# Minibinder variants against a SUKH-3 domain containing protein

The target is a SUKH-3 domain containing protein.

Target sequence: MSSWSPEVDEVLEASGWTPGRKVDTARWRSMFHAVGLAMHDAAEAFLQEFGGLTVNVSGPGISCARTPFELNPELAWGEDDRFTEWGEAIGRHLYPLGELDHGRFFLGIDEVGMIYLVETWVASFGPMPHAMENLVLGVAPRRIDEGYEPAGQPS

Starting binder sequence: GKEEKIRRYKERIALLRDLIKNWKNIKYLKPGDASEEFADKYRLQVVKDMLKRIKQYEELIKKLQ

Predicted structure:
Amino acid sequence: MSSWSPEVDEVLEASGWTPGRKVDTARWRSMFHAVGLAMHDAAEAFLQEFGGLTVNVSGPGISCARTPFELNPELAWGEDDRFTEWGEAIGRHLYPLGELDHGRFFLGIDEVGMIYLVETWVASFGPMPHAMENLVLGVAPRRIDEGYEPAGQPS
Amino acid sequence: GKEEKIRRYKERIALLRDLIKNWKNIKYLKPGDASEEFADKYRLQVVKDMLKRIKQYEELIKKLQ
Repeated sequence: MSSWSPEVDEVLEASGWTPGRKVDTARWRSMFHAVGLAMHDAAEAFLQEFGGLTVNVSGPGISCARTPFELNPELAWGEDDRFTEWGEAIGRHLYPLGELDHGRFFLGIDEVGMIYLVETWVASFGPMPHAMENLVLGVAPRRIDEGYEPAGQPS
Repeated sequence: GKEEKIRRYKERIALLRDLIKNWKNIKYLKPGDASEEFADKYRLQVVKDMLKRIKQYEELIKKLQ
């Protein structure tokens, strides 16, 4: 039973994903360990399957524009304090996954597999595998912090 | 190290400033709402968020210097 719609599978396969994909994560683990971010099991599993992919989507989405995302933790290098501080604020262990929308947002994952948009505010895409469907199809994440509240906020 | 982080933060500032300069190119495509007025409200909020991020990077650079 597929975890995603056929449209999502097609997009991911066009980006280089295949069922059972498994890439080496040791470089990312070593990089971020040096700045105090330990790769938890959920981050390891995600990055083994999806690490290194660039997903190029565009156009109208379900509740916001679909925008490209790049699943390379190295893009968040230098942002270790942001991930640590937001993790502490929301009571989770956040690990960087990459970028959304050409660097406008960082993407992160917590220890139970929830995917986040990480900015000067934070929003949740929900848990994997459904979070991947939300990213591909353009479903706006739900803000989980205070302070950023424009009506109809897309990602 | 320290110099590498400063370089990266400066690169992020330049990226954000370019996006702010070209704020009308920010895409907002929401089903059932194609109002240009609403899109501009969204775009200006994105600009405010990017200005806040620039300030954060400037503060981080100061701390490393």

All structures and outcomes here are computed predictions, and none has been confirmed by experiment.

Step 1. P31A replaces a proline in the binder's loop that rests against target G61 and S63. The predicted effect on binding is about nil, so the starting design stays. A31 makes a backbone-to-backbone hydrogen bond with target G61, while binder R8 loses its bond to the backbone of target L75. The gains and losses may simply cancel.

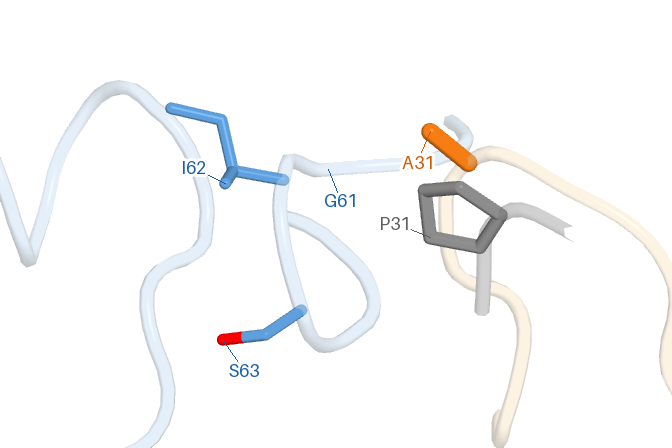
P31A beside target G61, I62 and S63, with the old side chain gray, the new one orange and target residues blue. In every panel, a dashed line is a polar contact in that particular model; the text counts only contacts that most of the models share.

Step 2. G32V adds a side chain at a loop glycine that has no consistent contact with the target. Carrying it, the binder is predicted to bind more strongly than the start, and it becomes the best design so far. V32 lies against target S63 and C64, and the pose shifts. Binder L19 now meets target R104, and binder Y28 meets target C64 and T67, although binder L29 and Y42 lose hydrogen bonds to target A65 and R104, respectively. Valine probably gives the loop a nonpolar foothold that glycine cannot supply.

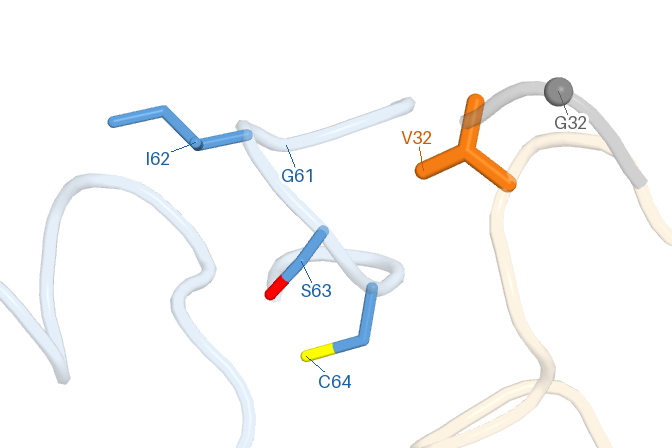
G32V near target G61 through C64, with the old binder laid onto the new pose.

Step 3. R12K changes an arginine in the binder's first helix that leans on target F106. The modelled interaction keeps roughly the strength of the best design so far, and the substitution is not adopted. K12 still touches target F106 and adds a salt bridge to target E99. One long, positive side chain seems able to stand in for the other.

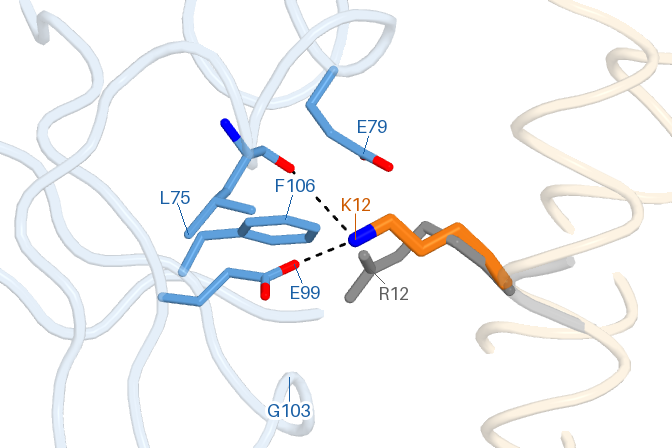
R12K among target L75, E79, E99, G103 and F106.

Step 4. L19F enlarges a first-helix leucine that touches target R104. Predicted binding after this substitution is improved, and it is carried forward alongside G32V. F19 has the same partner, so the contacts alone do not explain the gain. A flat aromatic ring may suit the arginine's planar, charged end better than leucine does.

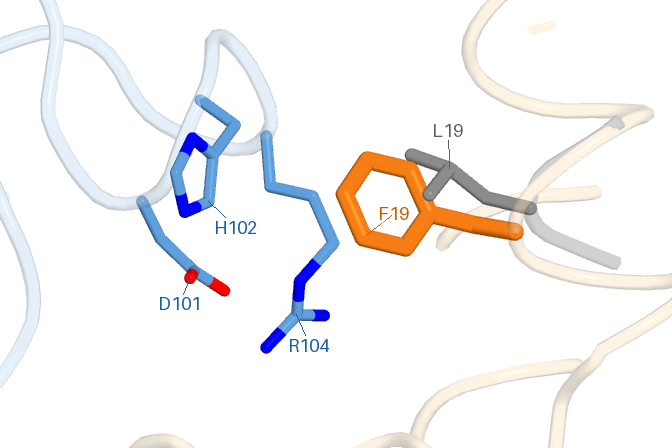
L19F beside target D101, H102 and R104.

Step 5. D49L replaces an aspartate in the binder's second helix that both hydrogen-bonds to target W121 and rests against it. The computed effect on binding is strongly unfavorable, and D49 stays. L49 only grazes target T120 and W121. Contacts along the first helix also rearrange, with binder R12 trading bonds to the backbone of target L75 and W77 for one to target G103. Leucine's side chain cannot accept a hydrogen bond, which is the likely reason it serves poorly despite its similar shape.

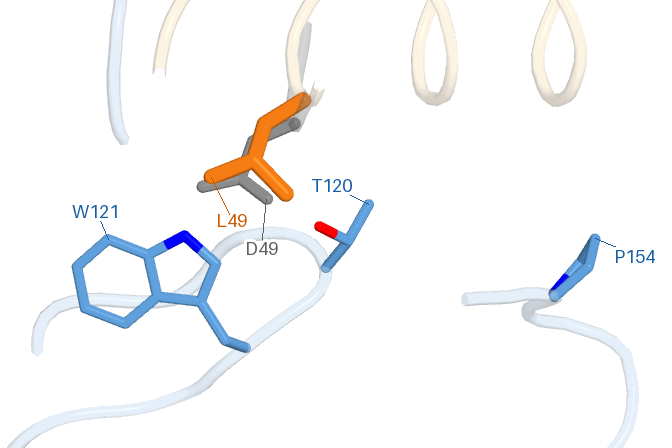
D49L with target T120, W121 and P154.

Step 6. R53H alters a second-helix arginine that forms a salt bridge with target E119 and hydrogen bonds with the backbone of target G103 and R104. It also lies against target F106, T120 and the like-charged R82. With histidine, the design is expected to bind far more weakly than the best design so far, and it is set aside. The binder takes a different pose, with H53 against target W121. Histidine, shorter and mostly neutral, probably cannot reach and satisfy the same polar partners.

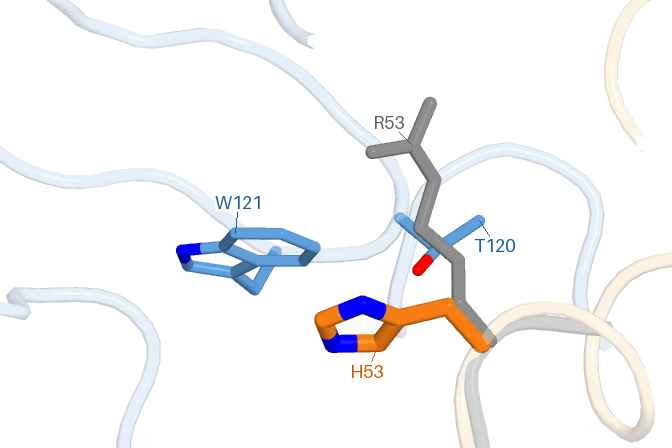
R53H near target T120 and W121, with the old binder laid onto the new pose.

Step 7. R53W puts a bulky aromatic group in place of that same arginine, the partner of target E119, G103 and R104. The predicted interaction loses a great deal of strength, and R53 remains. No reliable pose emerges, so no new contacts can be assigned. Size alone apparently cannot replace arginine's charge and its several hydrogen-bond donors.

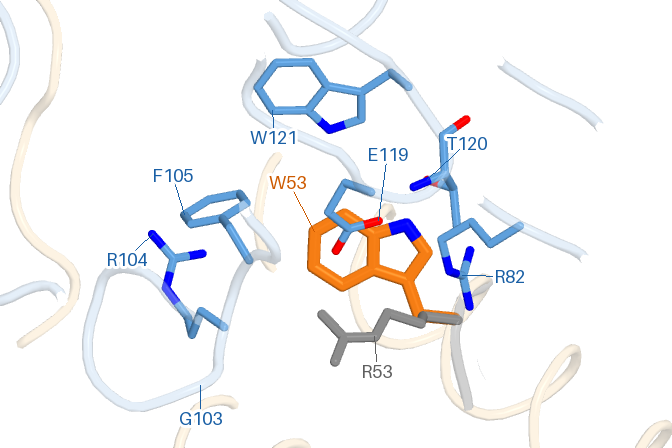
R53W laid onto the earlier design's pose, among target R82, G103 through F105, and E119 through W121.

Step 8. R12N shortens the first-helix arginine, which in the best design so far bonds to the backbone of target L75 and W77, pairs with target E79 and touches target F106. Computed binding afterward is essentially unchanged, and R12 is retained. N12 only brushes target E79 and F106. Binder R8 leaves target W77 and gains a bond to the backbone of target L75, while binder Y28 loses touch with target D101. The new bond from R8 may offer some compensation, but the contacts do not fully explain this tolerance.

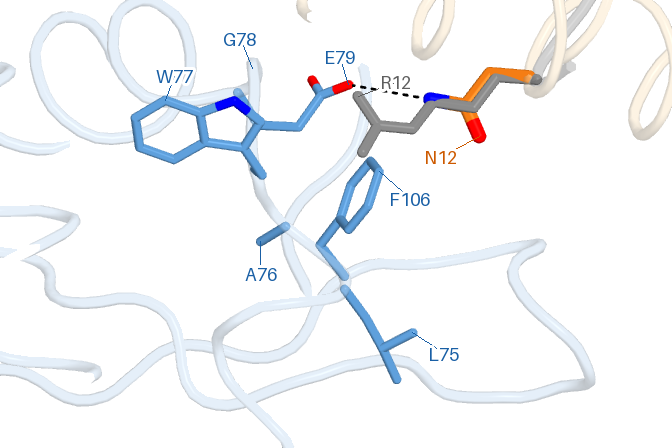
R12N alongside target L75 through E79 and F106.

Step 9. K52A trims a second-helix lysine that lies against target T120. Its predicted effect on binding is markedly unfavorable, so the lysine stays. A52 has no lasting contact with the target, and binder R12 gives up contacts with target W77 and E79 while gaining a salt bridge to target E99. Lysine's long hydrocarbon stem probably covers the threonine in a way alanine cannot, though the penalty is larger than that contact would suggest.

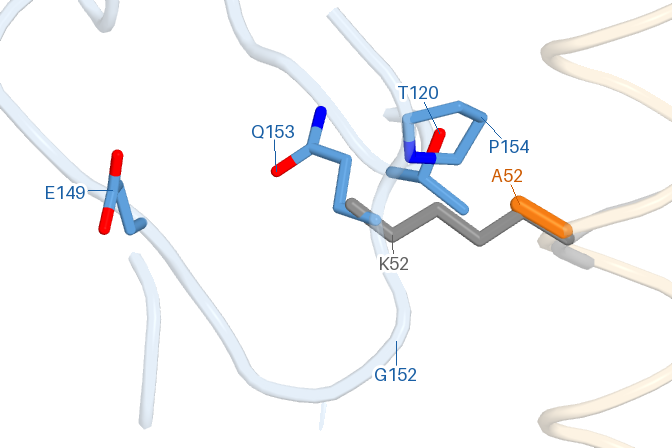
K52A with target T120, E149, G152, Q153 and P154.

Step 10. Q56E places a negative charge where a second-helix glutamine hydrogen-bonds to target R82. Carrying it, the binder is predicted to bind much like the best design so far, which stays as it is. E56 forms a salt bridge with the same arginine. The cost of drawing a charged group out of water may offset the added attraction.

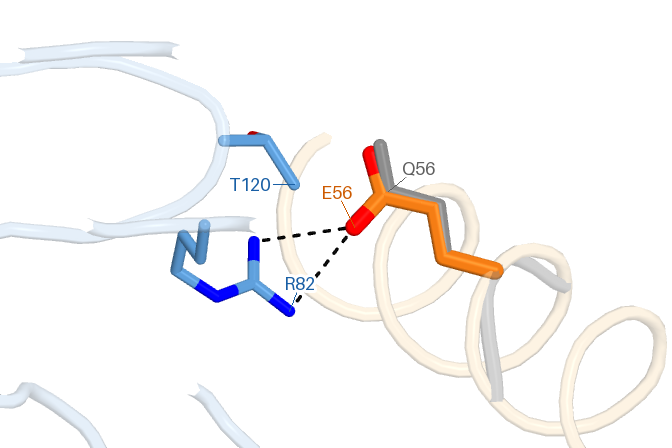
Q56E beside target R82 and T120.

Step 11. V46A shrinks a second-helix valine that makes only glancing contact with target R104. The modelled interaction gains strength, and V46A joins G32V/L19F in the best design so far. A46 touches that arginine just as lightly, so the contacts give no explanation. Alanine suits a helix better than beta-branched valine does and may steady this segment.

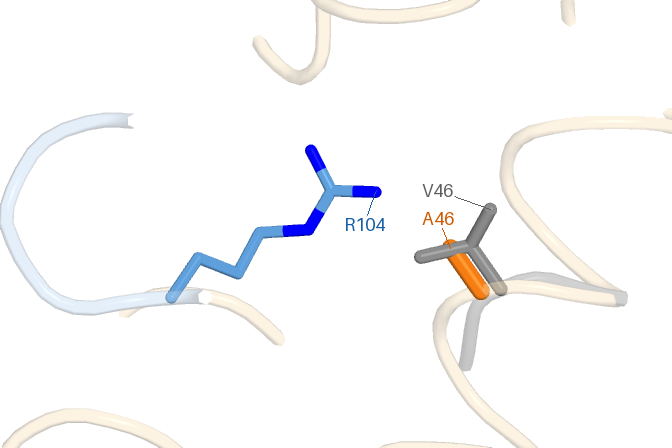
V46A next to target R104.

Step 12. F38E swaps a second-helix phenylalanine, which has no regular partner on the target, for an acidic residue. Predicted binding after the swap is about the same, and it is not carried forward. E38 also stays clear of the target, which probably explains why such different chemistry matters so little.

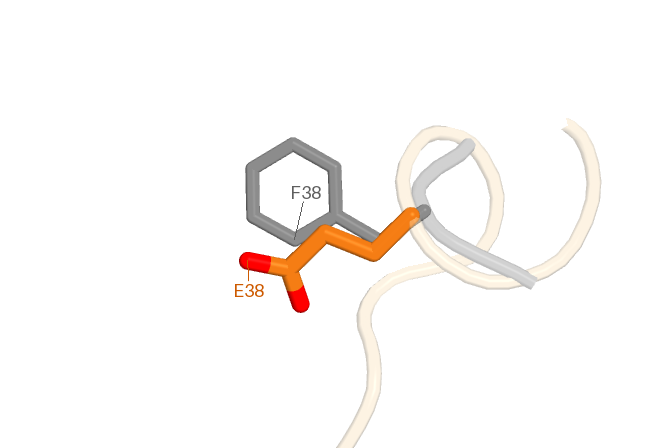
F38E, with no target residue close enough to be drawn.

Step 13. V32S replaces the loop valine, which sits against target S63 and C64 and shares a backbone hydrogen bond with the former. The computed effect on binding is unfavorable, and V32 is kept. S32 holds no stable contact, and binder Y28 parts from target C64. Since neither glycine nor serine engages the target here, valine's nonpolar bulk is probably what seats the loop and lets the backbones pair.

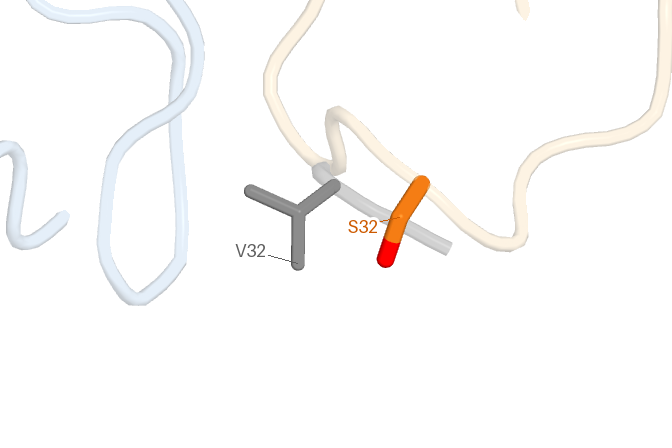
V32S, with the old binder laid onto the new pose and no target residue near enough to be drawn.

Step 14. Q56M puts a nonpolar chain in place of the second-helix glutamine that hydrogen-bonds to target R82. This variant is expected to be a weaker binder than the best design so far, and it is dropped. M56 rests on the arginine without that bond. Packing is also lost between binder D49 and target W121, and between binder R53 and target R82. Taken with Q56E, this suggests that the position needs a hydrogen-bond acceptor, charged or not.

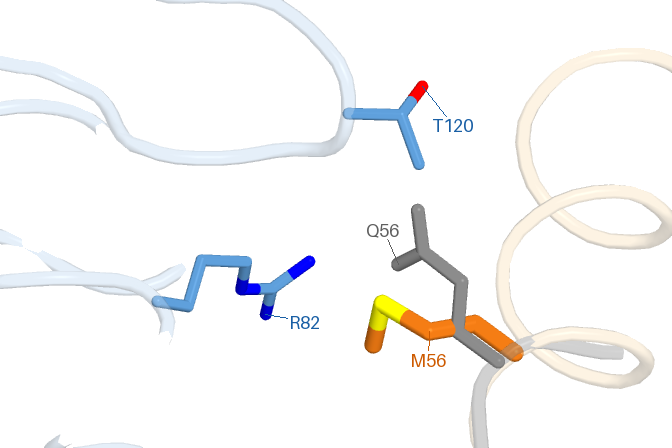
Q56M beside target R82 and T120.

Step 15. R53Q substitutes a neutral amide for the second-helix arginine that links target E119 with the backbone of target G103 and R104. The predicted interaction loses much of its strength, and R53 stays. The binder settles in a different pose, with Q53 against target W121. Like histidine and tryptophan, glutamine can donate a hydrogen bond, but this site seems to require arginine's combination of reach, charge and multiple donors.

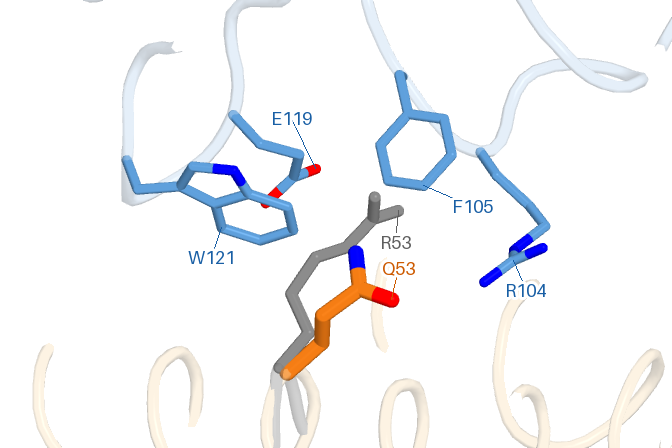
R53Q near target R104, F105, E119 and W121, with the old binder laid onto the new pose.

Step 16. Y9H changes a first-helix tyrosine that lies over target G78 and hydrogen-bonds to its backbone. Modelled binding after the substitution is reduced, so Y9 is retained. H9 scarcely reaches the glycine. Binder R8 gains a bond to the backbone of target L75, but binder D49 loses its packing with target W121 and binder R53 its bond to target G103. The smaller ring is probably too short to brace this side of the interface.

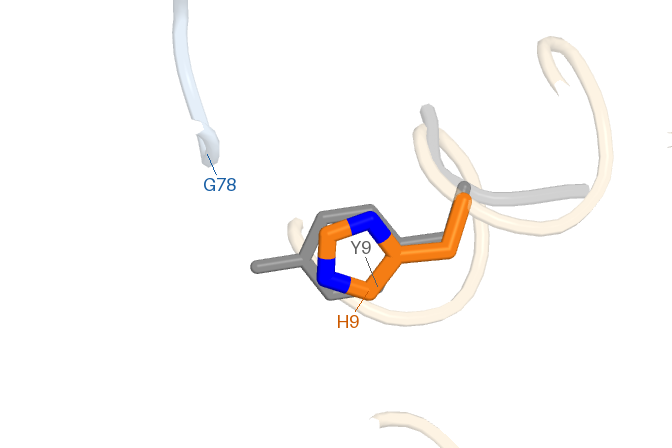
Y9H next to target G78.

Step 17. R12M removes the charge from the first-helix arginine that contacts target E79 and F106 and bonds to the backbone of target L75 and W77. The predicted effect on binding is unfavorable, and R12 remains. M12 only skims target E79, G103 and F106. Binder R8 trades contacts with target E74 and W77 for others with target L75 and E99, and binder K5 leaves target G78. Lysine and asparagine are tolerated in earlier backgrounds, so polarity may matter more here than length or charge.

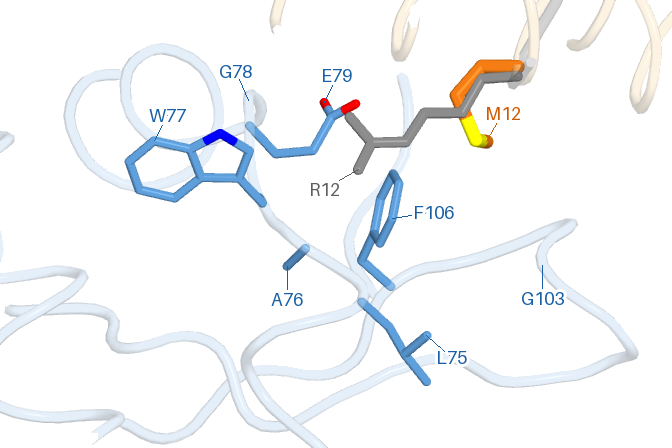
R12M among target L75 through E79, G103 and F106.

The best design overall is G32V/L19F/V46A. It is predicted to bind far better than the start, and its interface is modelled with confidence.

Final binder sequence: GKEEKIRRYKERIALLRDFIKNWKNIKYLKPVDASEEFADKYRLQAVKDMLKRIKQYEELIKKLQ

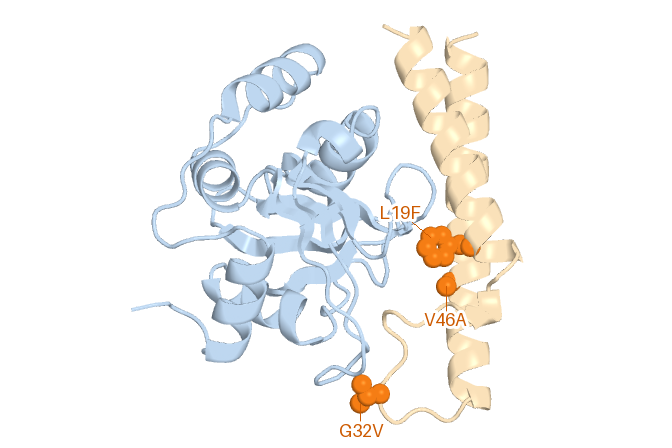
The whole final complex, with the target pale blue, the binder pale orange and the side chains of G32V/L19F/V46A as orange spheres.

Against this target, the predictions favor a polar core on the binder's second helix. Arginine at binder position 53 reaches target E119 and the backbone of target G103 and R104, aspartate at 49 hydrogen-bonds to target W121, and lysine at 52 covers target T120. Every replacement tried at these positions carries a large predicted cost. Nearby, binder position 56 does best with glutamine or glutamate facing target R82, and position 46 with alanine rather than valine.

On the binder's first helix, they favor tyrosine at 9 over target G78, a polar side chain at 12 and phenylalanine at 19 against target R104. In its loop, they favor valine at 32 against target S63 and C64. Binder positions 31 and 38 tolerate the substitutions tried. The predictions argue against putting nonpolar side chains at binder positions 12, 49 and 56, shortening those at 9, 32 and 52, or giving up the arginine at 53.